# Nanobody edits against a cytokinin phosphoribohydrolase

The target is a cytokinin riboside 5'-monophosphate phosphoribohydrolase from Eubacteriales.

Target sequence: MKIAVYCASEFGKEELYTEAARELGQWIGASKHTLVYGGGESGLMGIVAKEVHDAGCEVIGVVPGNVAFIKNRPQPYVTKLIFTEDMSERKRKMLELADVFIALPGGIGTLDEISETITLTKIGVFHKPSILFNRNGFYEPLKQMFQTMEDAGFLAEDKMKHVLFSDDLKEMEGFLREWL

The binder is a 126-residue nanobody (VHH), and both chains are numbered sequentially, without an antibody numbering scheme.

Starting design: QVQLVESGGGLVQAGGSLRLSCAASGRLSPNSESGWFRQAPGKEREIVGAIDNEDGSTYYADSVRGRVTISRDYAQNTVYLQMNSLKPEDTAVYYCAAEEFRGYLGSGPEPATEYWGQGTQVTVSS

The site takes in the target's Cys7–Ser9 loop, its glycine-rich stretch from Gly106 to Thr110, the segment from Val67 to Pro74, and a helix bearing Met87, Arg90, Lys91 and Met94. Every structure here, and every gain, loss or tie, is a computational estimate rather than a measurement. The starting design has no reliably predicted placement on the target, and each candidate is built from and compared with the best design so far.

## p.Leu105Asp + p.Ser107Ile

Computed binding goes up with this pair of CDR3 edits, and the binder now takes a defined position. Its Asp105 hydrogen-bonds to the target backbone from Gly107 through Thr110 and to the Thr110 side chain. Glycine-rich loops often present backbone NH groups that suit a carboxylate, which leucine lacks.

The binder's Ile107 lies against target Met87, Arg90, Lys91, Met94 and Glu113, while its backbone bonds to that of target Gly38. Methionines and the aliphatic stems of long charged residues plausibly suit isoleucine better than serine. Either edit or both could be responsible, and both are carried forward.

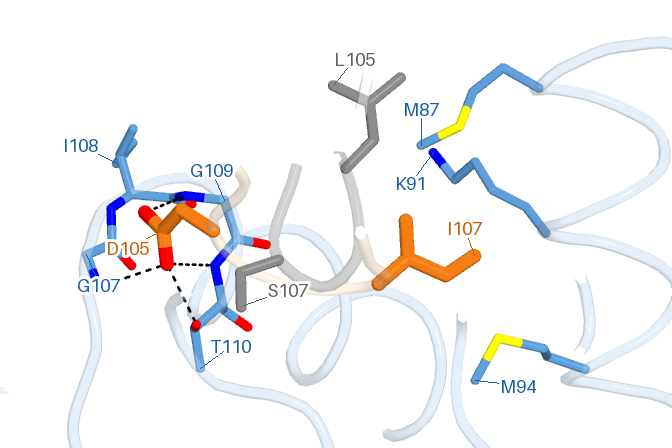
Binder p.Leu105Asp + p.Ser107Ile, with old side chains gray, new ones orange, and target Met87, Lys91, Met94 and Gly107–Thr110 blue. The close-ups each come from a single predicted structure, whose polar contacts are dashed; the text follows the consensus of the predictions, so the two can differ.

## p.Glu33Asn

The calculation strongly disfavors this CDR1 edit. The binder's Glu33 rests against target Phe69 and forms a salt bridge with Arg73, whereas with asparagine the binder can no longer be placed with confidence. A shorter, neutral side chain cannot make that ion pair, which probably explains the loss. Glu33 stays.

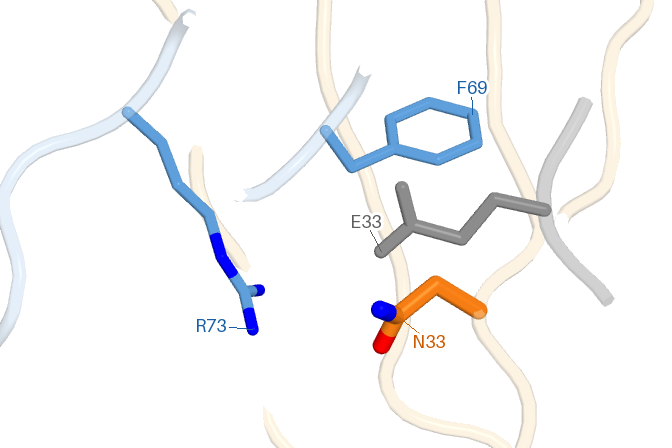
Binder p.Glu33Asn beside target Phe69 and Arg73.

## p.Gly35Asn + p.Ala50Ser

This candidate ranks far worse. The binder's Gly35 in CDR1 only grazes target Phe69, and its Ala50 in CDR2 sits against the same residue. After the edits, no dependable binding arrangement emerges. Added bulk or polarity beside the aromatic ring may be the trouble, but the two edits cannot be separated, and neither is kept.

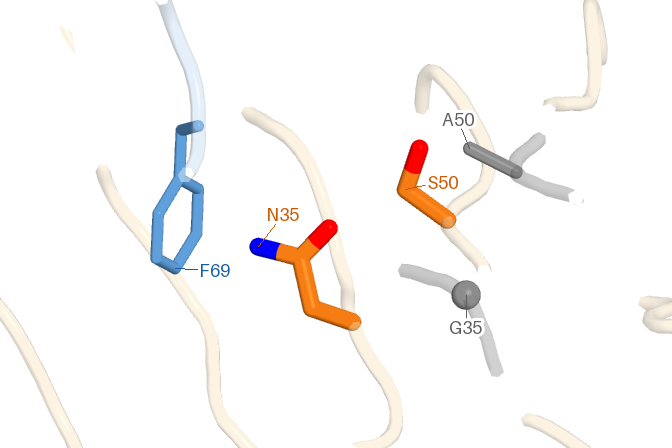
Binder p.Gly35Asn + p.Ala50Ser with target Phe69.

## p.Glu99Ile

This CDR3 edit is expected to help. Binder residue 99 contacts target Phe69 both before and after, so the likely benefit is a hydrocarbon replacing a charged group next to a nonpolar ring. The binder's Pro109 loses its contact with target Gly39, evidently at a tolerable cost. Ile99 joins the best design so far.

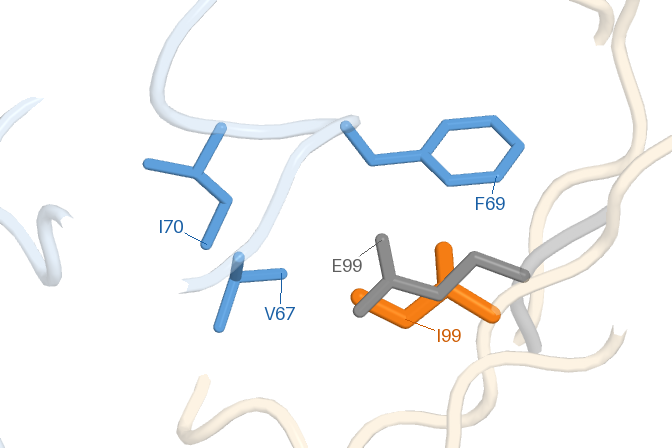
Binder p.Glu99Ile among target Val67, Phe69 and Ile70.

## p.Gly106Ile + p.Ile107Asn

Computed binding goes down with these CDR3 edits. The binder's Gly106 uses its backbone to bond with target Cys7 and Thr110. Isoleucine there gives up those bonds for contact with Met45 and a backbone bond to Arg90.

The binder's Asn107 hydrogen-bonds to target Arg90 and still touches Glu113, but it loses isoleucine's contacts with Tyr6, Met87, Lys91 and Met94, along with the bond to Gly38. Binder Ala50, Pro109 and Pro111 also lose contacts. The new interactions seem a poor trade for a close-fitting backbone and a filled nonpolar patch, and the pair is dropped.

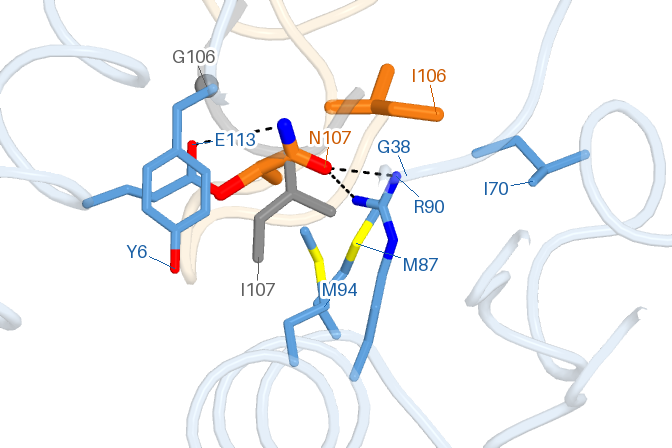
Binder p.Gly106Ile + p.Ile107Asn with target Tyr6, Gly38, Ile70, Met87, Arg90, Met94 and Glu113.

## p.Asp105Pro + p.Ile107Gly

Together these edits are expected to hurt badly, and the binder's position becomes uncertain. Proline has no carboxylate to offer the target's glycine-rich loop and restricts the CDR3 backbone, while glycine leaves no side chain to meet target Met87 and Met94. Removing both apparent anchors at once probably accounts for the size of the drop. Asp105 and Ile107 remain.

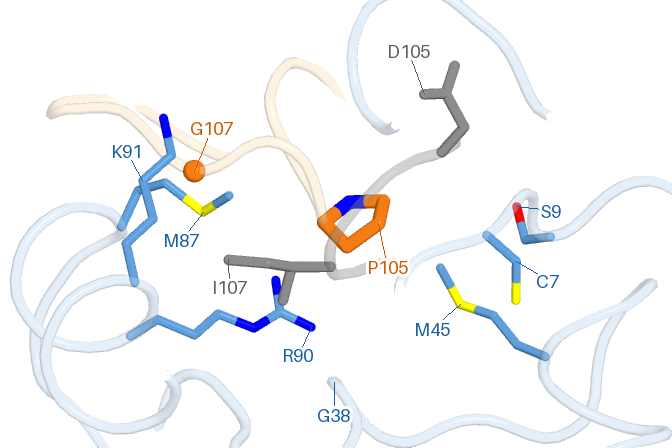
Binder p.Asp105Pro + p.Ile107Gly, laid onto the earlier design's pose, with target Cys7, Ser9, Gly38, Met45, Met87, Arg90 and Lys91.

## p.Tyr59Glu

The candidate with this CDR2 edit ranks worse. The binder's Tyr59 lies along target Arg73 and Pro74. Glutamate gains a salt bridge with Arg73 but gives up that packing and comes close to the negatively charged target Glu41. Binder Glu54 also ends up near target Glu10. Repulsion and the missing ring likely outweigh the new ion pair, so tyrosine is retained.

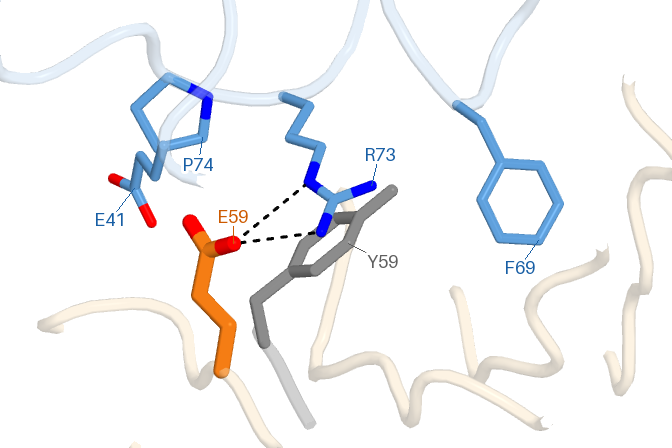
Binder p.Tyr59Glu with target Glu41, Phe69, Arg73 and Pro74.

## p.Ala98Trp

This edit at the base of CDR3 is disfavored by the calculation. Alanine and tryptophan alike only brush target Phe69, so the large ring adds no useful interface. The contacts do not explain the decline, and Ala98 stays.

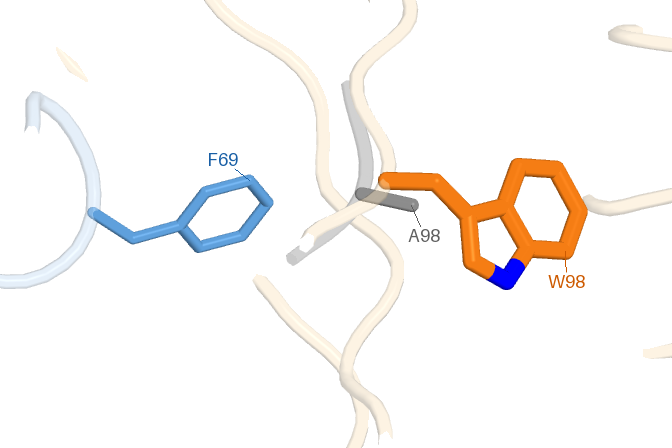
Binder p.Ala98Trp near target Phe69.

## p.Ser34Thr + p.Tyr104Gly

Computed binding goes up. In CDR1, binder Thr34 is as marginal to target Phe69 as serine is. In CDR3, Gly104 preserves the hydrogen bonds that the Tyr104 backbone makes with target Ser9, so those bonds do not need the ring. Glycine might ease the turn leading into Asp105, but the contacts reveal no cause and neither edit can be credited alone. Both enter the best design so far.

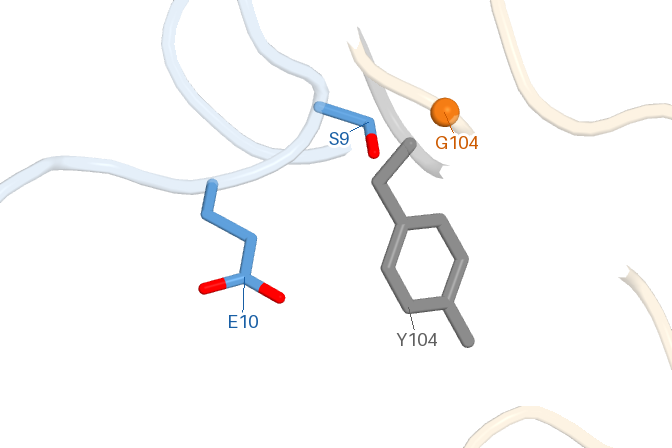
The p.Tyr104Gly edit in the binder, beside target Ser9 and Glu10.

## p.Glu54Ser

Computed binding is essentially unchanged by this CDR2 edit. Neither glutamate nor serine keeps a consistent contact with the target, which fits a position outside the interface. The edit is not adopted.

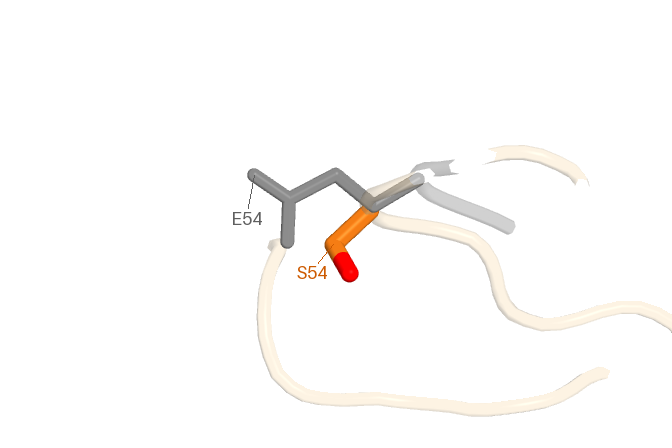
Binder p.Glu54Ser, with no target residue near enough to be drawn.

## p.Asp105Arg + p.Pro109Tyr

This CDR3 pair ranks worse, and the binder shifts on the target. Its Arg105 makes none of aspartate's bonds to the glycine-rich loop and only skims target Ser9 and Ser42. A long, positive side chain is presumably a poor match for backbone NH groups.

Binder Tyr109 reaches target Gly109 and hydrogen-bonds to Asp112, replacing proline's contact with Ser9 and backbone bond to Arg90. Binder Ile107 finds additional neighbors, but Gly104 and Gly106 lose their backbone pairing with target Ser9 and Cys7, and Phe101 leaves target Ile70. Both edits are discarded.

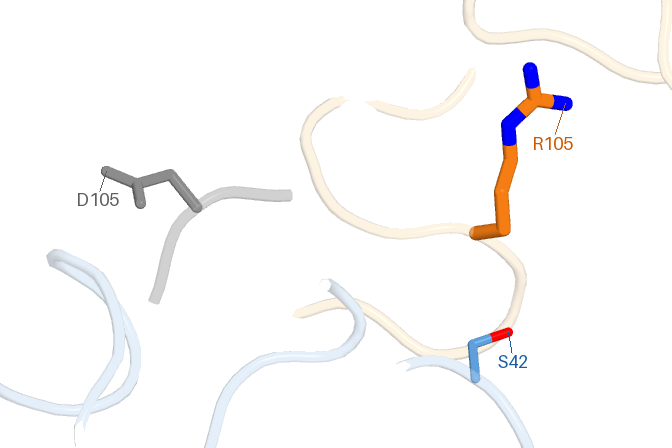
The p.Asp105Arg edit near target Ser42, with the old binder laid onto the new pose.

## p.Asp105Val + p.Glu110Gly

The calculation disfavors these CDR3 edits. The binder's Val105 cannot accept side-chain hydrogen bonds and has only faint contact with target Cys7, Arg90 and Gly109. Its Gly110 keeps little of glutamate's contact with target Met87.

Binder Glu114 gains contact with target Val67, Ala68 and Phe69, but Phe101 parts from Ile70, Gly104 loses its backbone pairing with Ser9, and Gly106 loses its bond to Thr110. This suggests a loosening of the whole loop, and neither edit is kept.

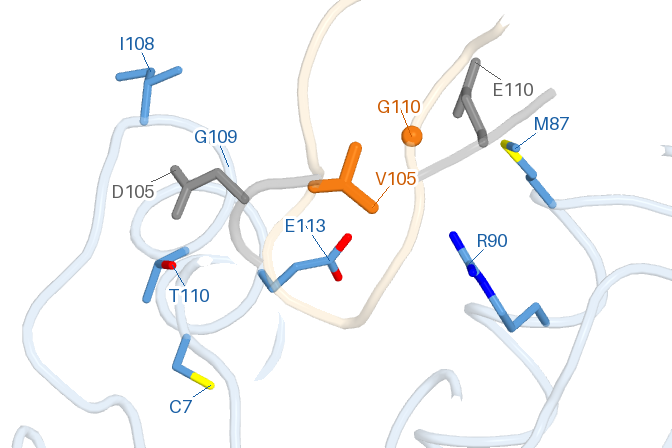
Binder p.Asp105Val + p.Glu110Gly with target Cys7, Met87, Arg90, Ile108, Gly109, Thr110 and Glu113.

## p.Tyr59Asp + p.Pro109Gln

Computed binding goes down sharply, leaving no trustworthy placement. Aspartate at binder position 59, like glutamate earlier, removes the ring that lies on target Arg73 and Pro74. Glutamine replaces a proline that touches target Ser9, bonds through its backbone to Arg90 and may stiffen CDR3. Either change could contribute, and the best design so far stands.

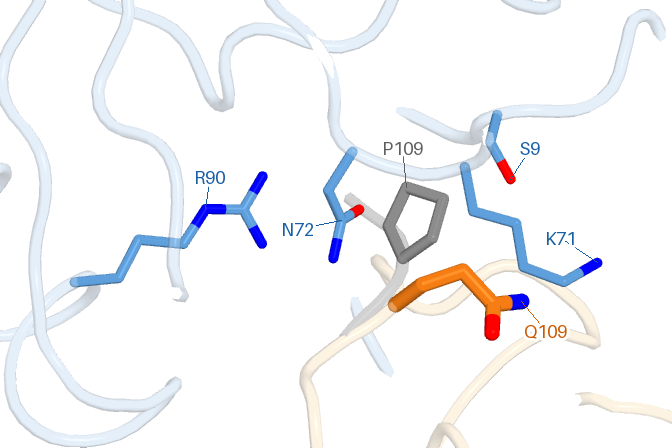
The p.Pro109Gln edit in the binder, with target Ser9, Lys71, Asn72 and Arg90.

## p.Gly35Arg

This single edit ranks far worse, and the prediction no longer settles on a convincing complex. The binder's Gly35 makes only slight contact with target Phe69, so its value may lie in the room it leaves. That reading fits both arginine here and the earlier candidate containing asparagine. Glycine stays.

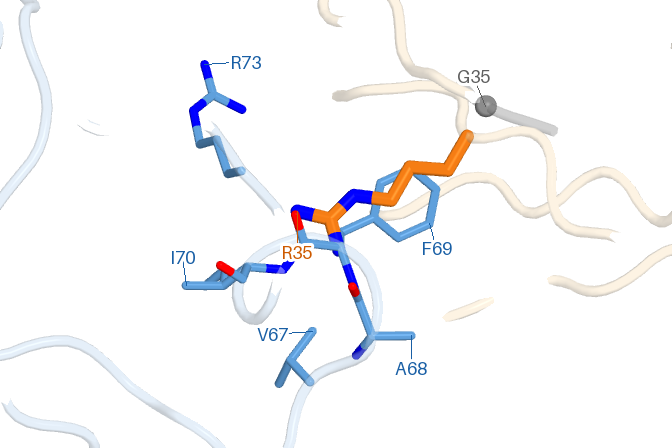
Binder p.Gly35Arg, laid onto the earlier design's pose, with target Val67, Ala68, Phe69, Ile70 and Arg73.

## p.Ala112Val

This CDR3 edit is favored by the calculation. Neither alanine nor valine makes a lasting contact with the target. Nearby, binder Glu114 gains contact with target Val67 and Phe69, while Pro111 loses contact with Ile70. The benefit may therefore be indirect, through a reshaping of this end of the loop. Val112 is kept.

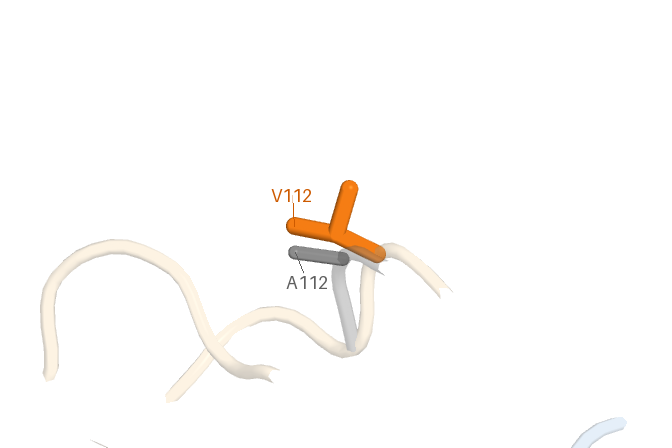
Binder p.Ala112Val, with no target residue within drawing range.

## The resulting design

The best design overall carries p.Ser34Thr + p.Glu99Ile + p.Tyr104Gly + p.Leu105Asp + p.Ser107Ile + p.Ala112Val. It ranks far better than the start, and its interface is predicted with confidence.

Final design: QVQLVESGGGLVQAGGSLRLSCAASGRLSPNSETGWFRQAPGKEREIVGAIDNEDGSTYYADSVRGRVTISRDYAQNTVYLQMNSLKPEDTAVYYCAAIEFRGGDGIGPEPVTEYWGQGTQVTVSS

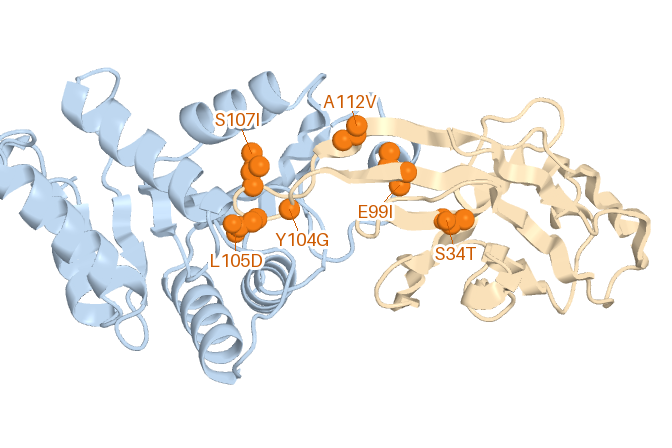
The whole final complex, with the target pale blue, the binder pale orange and side chains that differ from the start as orange spheres.

## What this target wants from a binder

The predictions favor a CDR3 with a short acidic side chain at position 105 for the target's Gly107–Thr110 stretch, and a branched hydrophobic one at 107 for target Met87, Arg90, Lys91 and Met94. Glycines at binder positions 104 and 106 pair through their backbones with target Ser9 and Cys7, and the Pro109 backbone bonds to target Arg90. Every candidate replacing Asp105, Gly106, Ile107 or Pro109 ranks worse, though each carries two edits.

Around target Phe69, the predictions favor nonpolar Ile99, small residues at binder positions 35 and 98, and Val112, which seems to act indirectly. Binder Phe37, Ala97, Phe101, Pro111, Glu114 and Trp116 cover more of the target's Val67–Ile70 surface. For target Arg73, the favored partners are acidic Glu33 and aromatic Tyr59.

The changes to avoid, according to the calculation, are neutralizing Glu33, putting an acid at 59, adding bulk at 35 or 98, and disturbing the hydrogen-bonded tip of CDR3.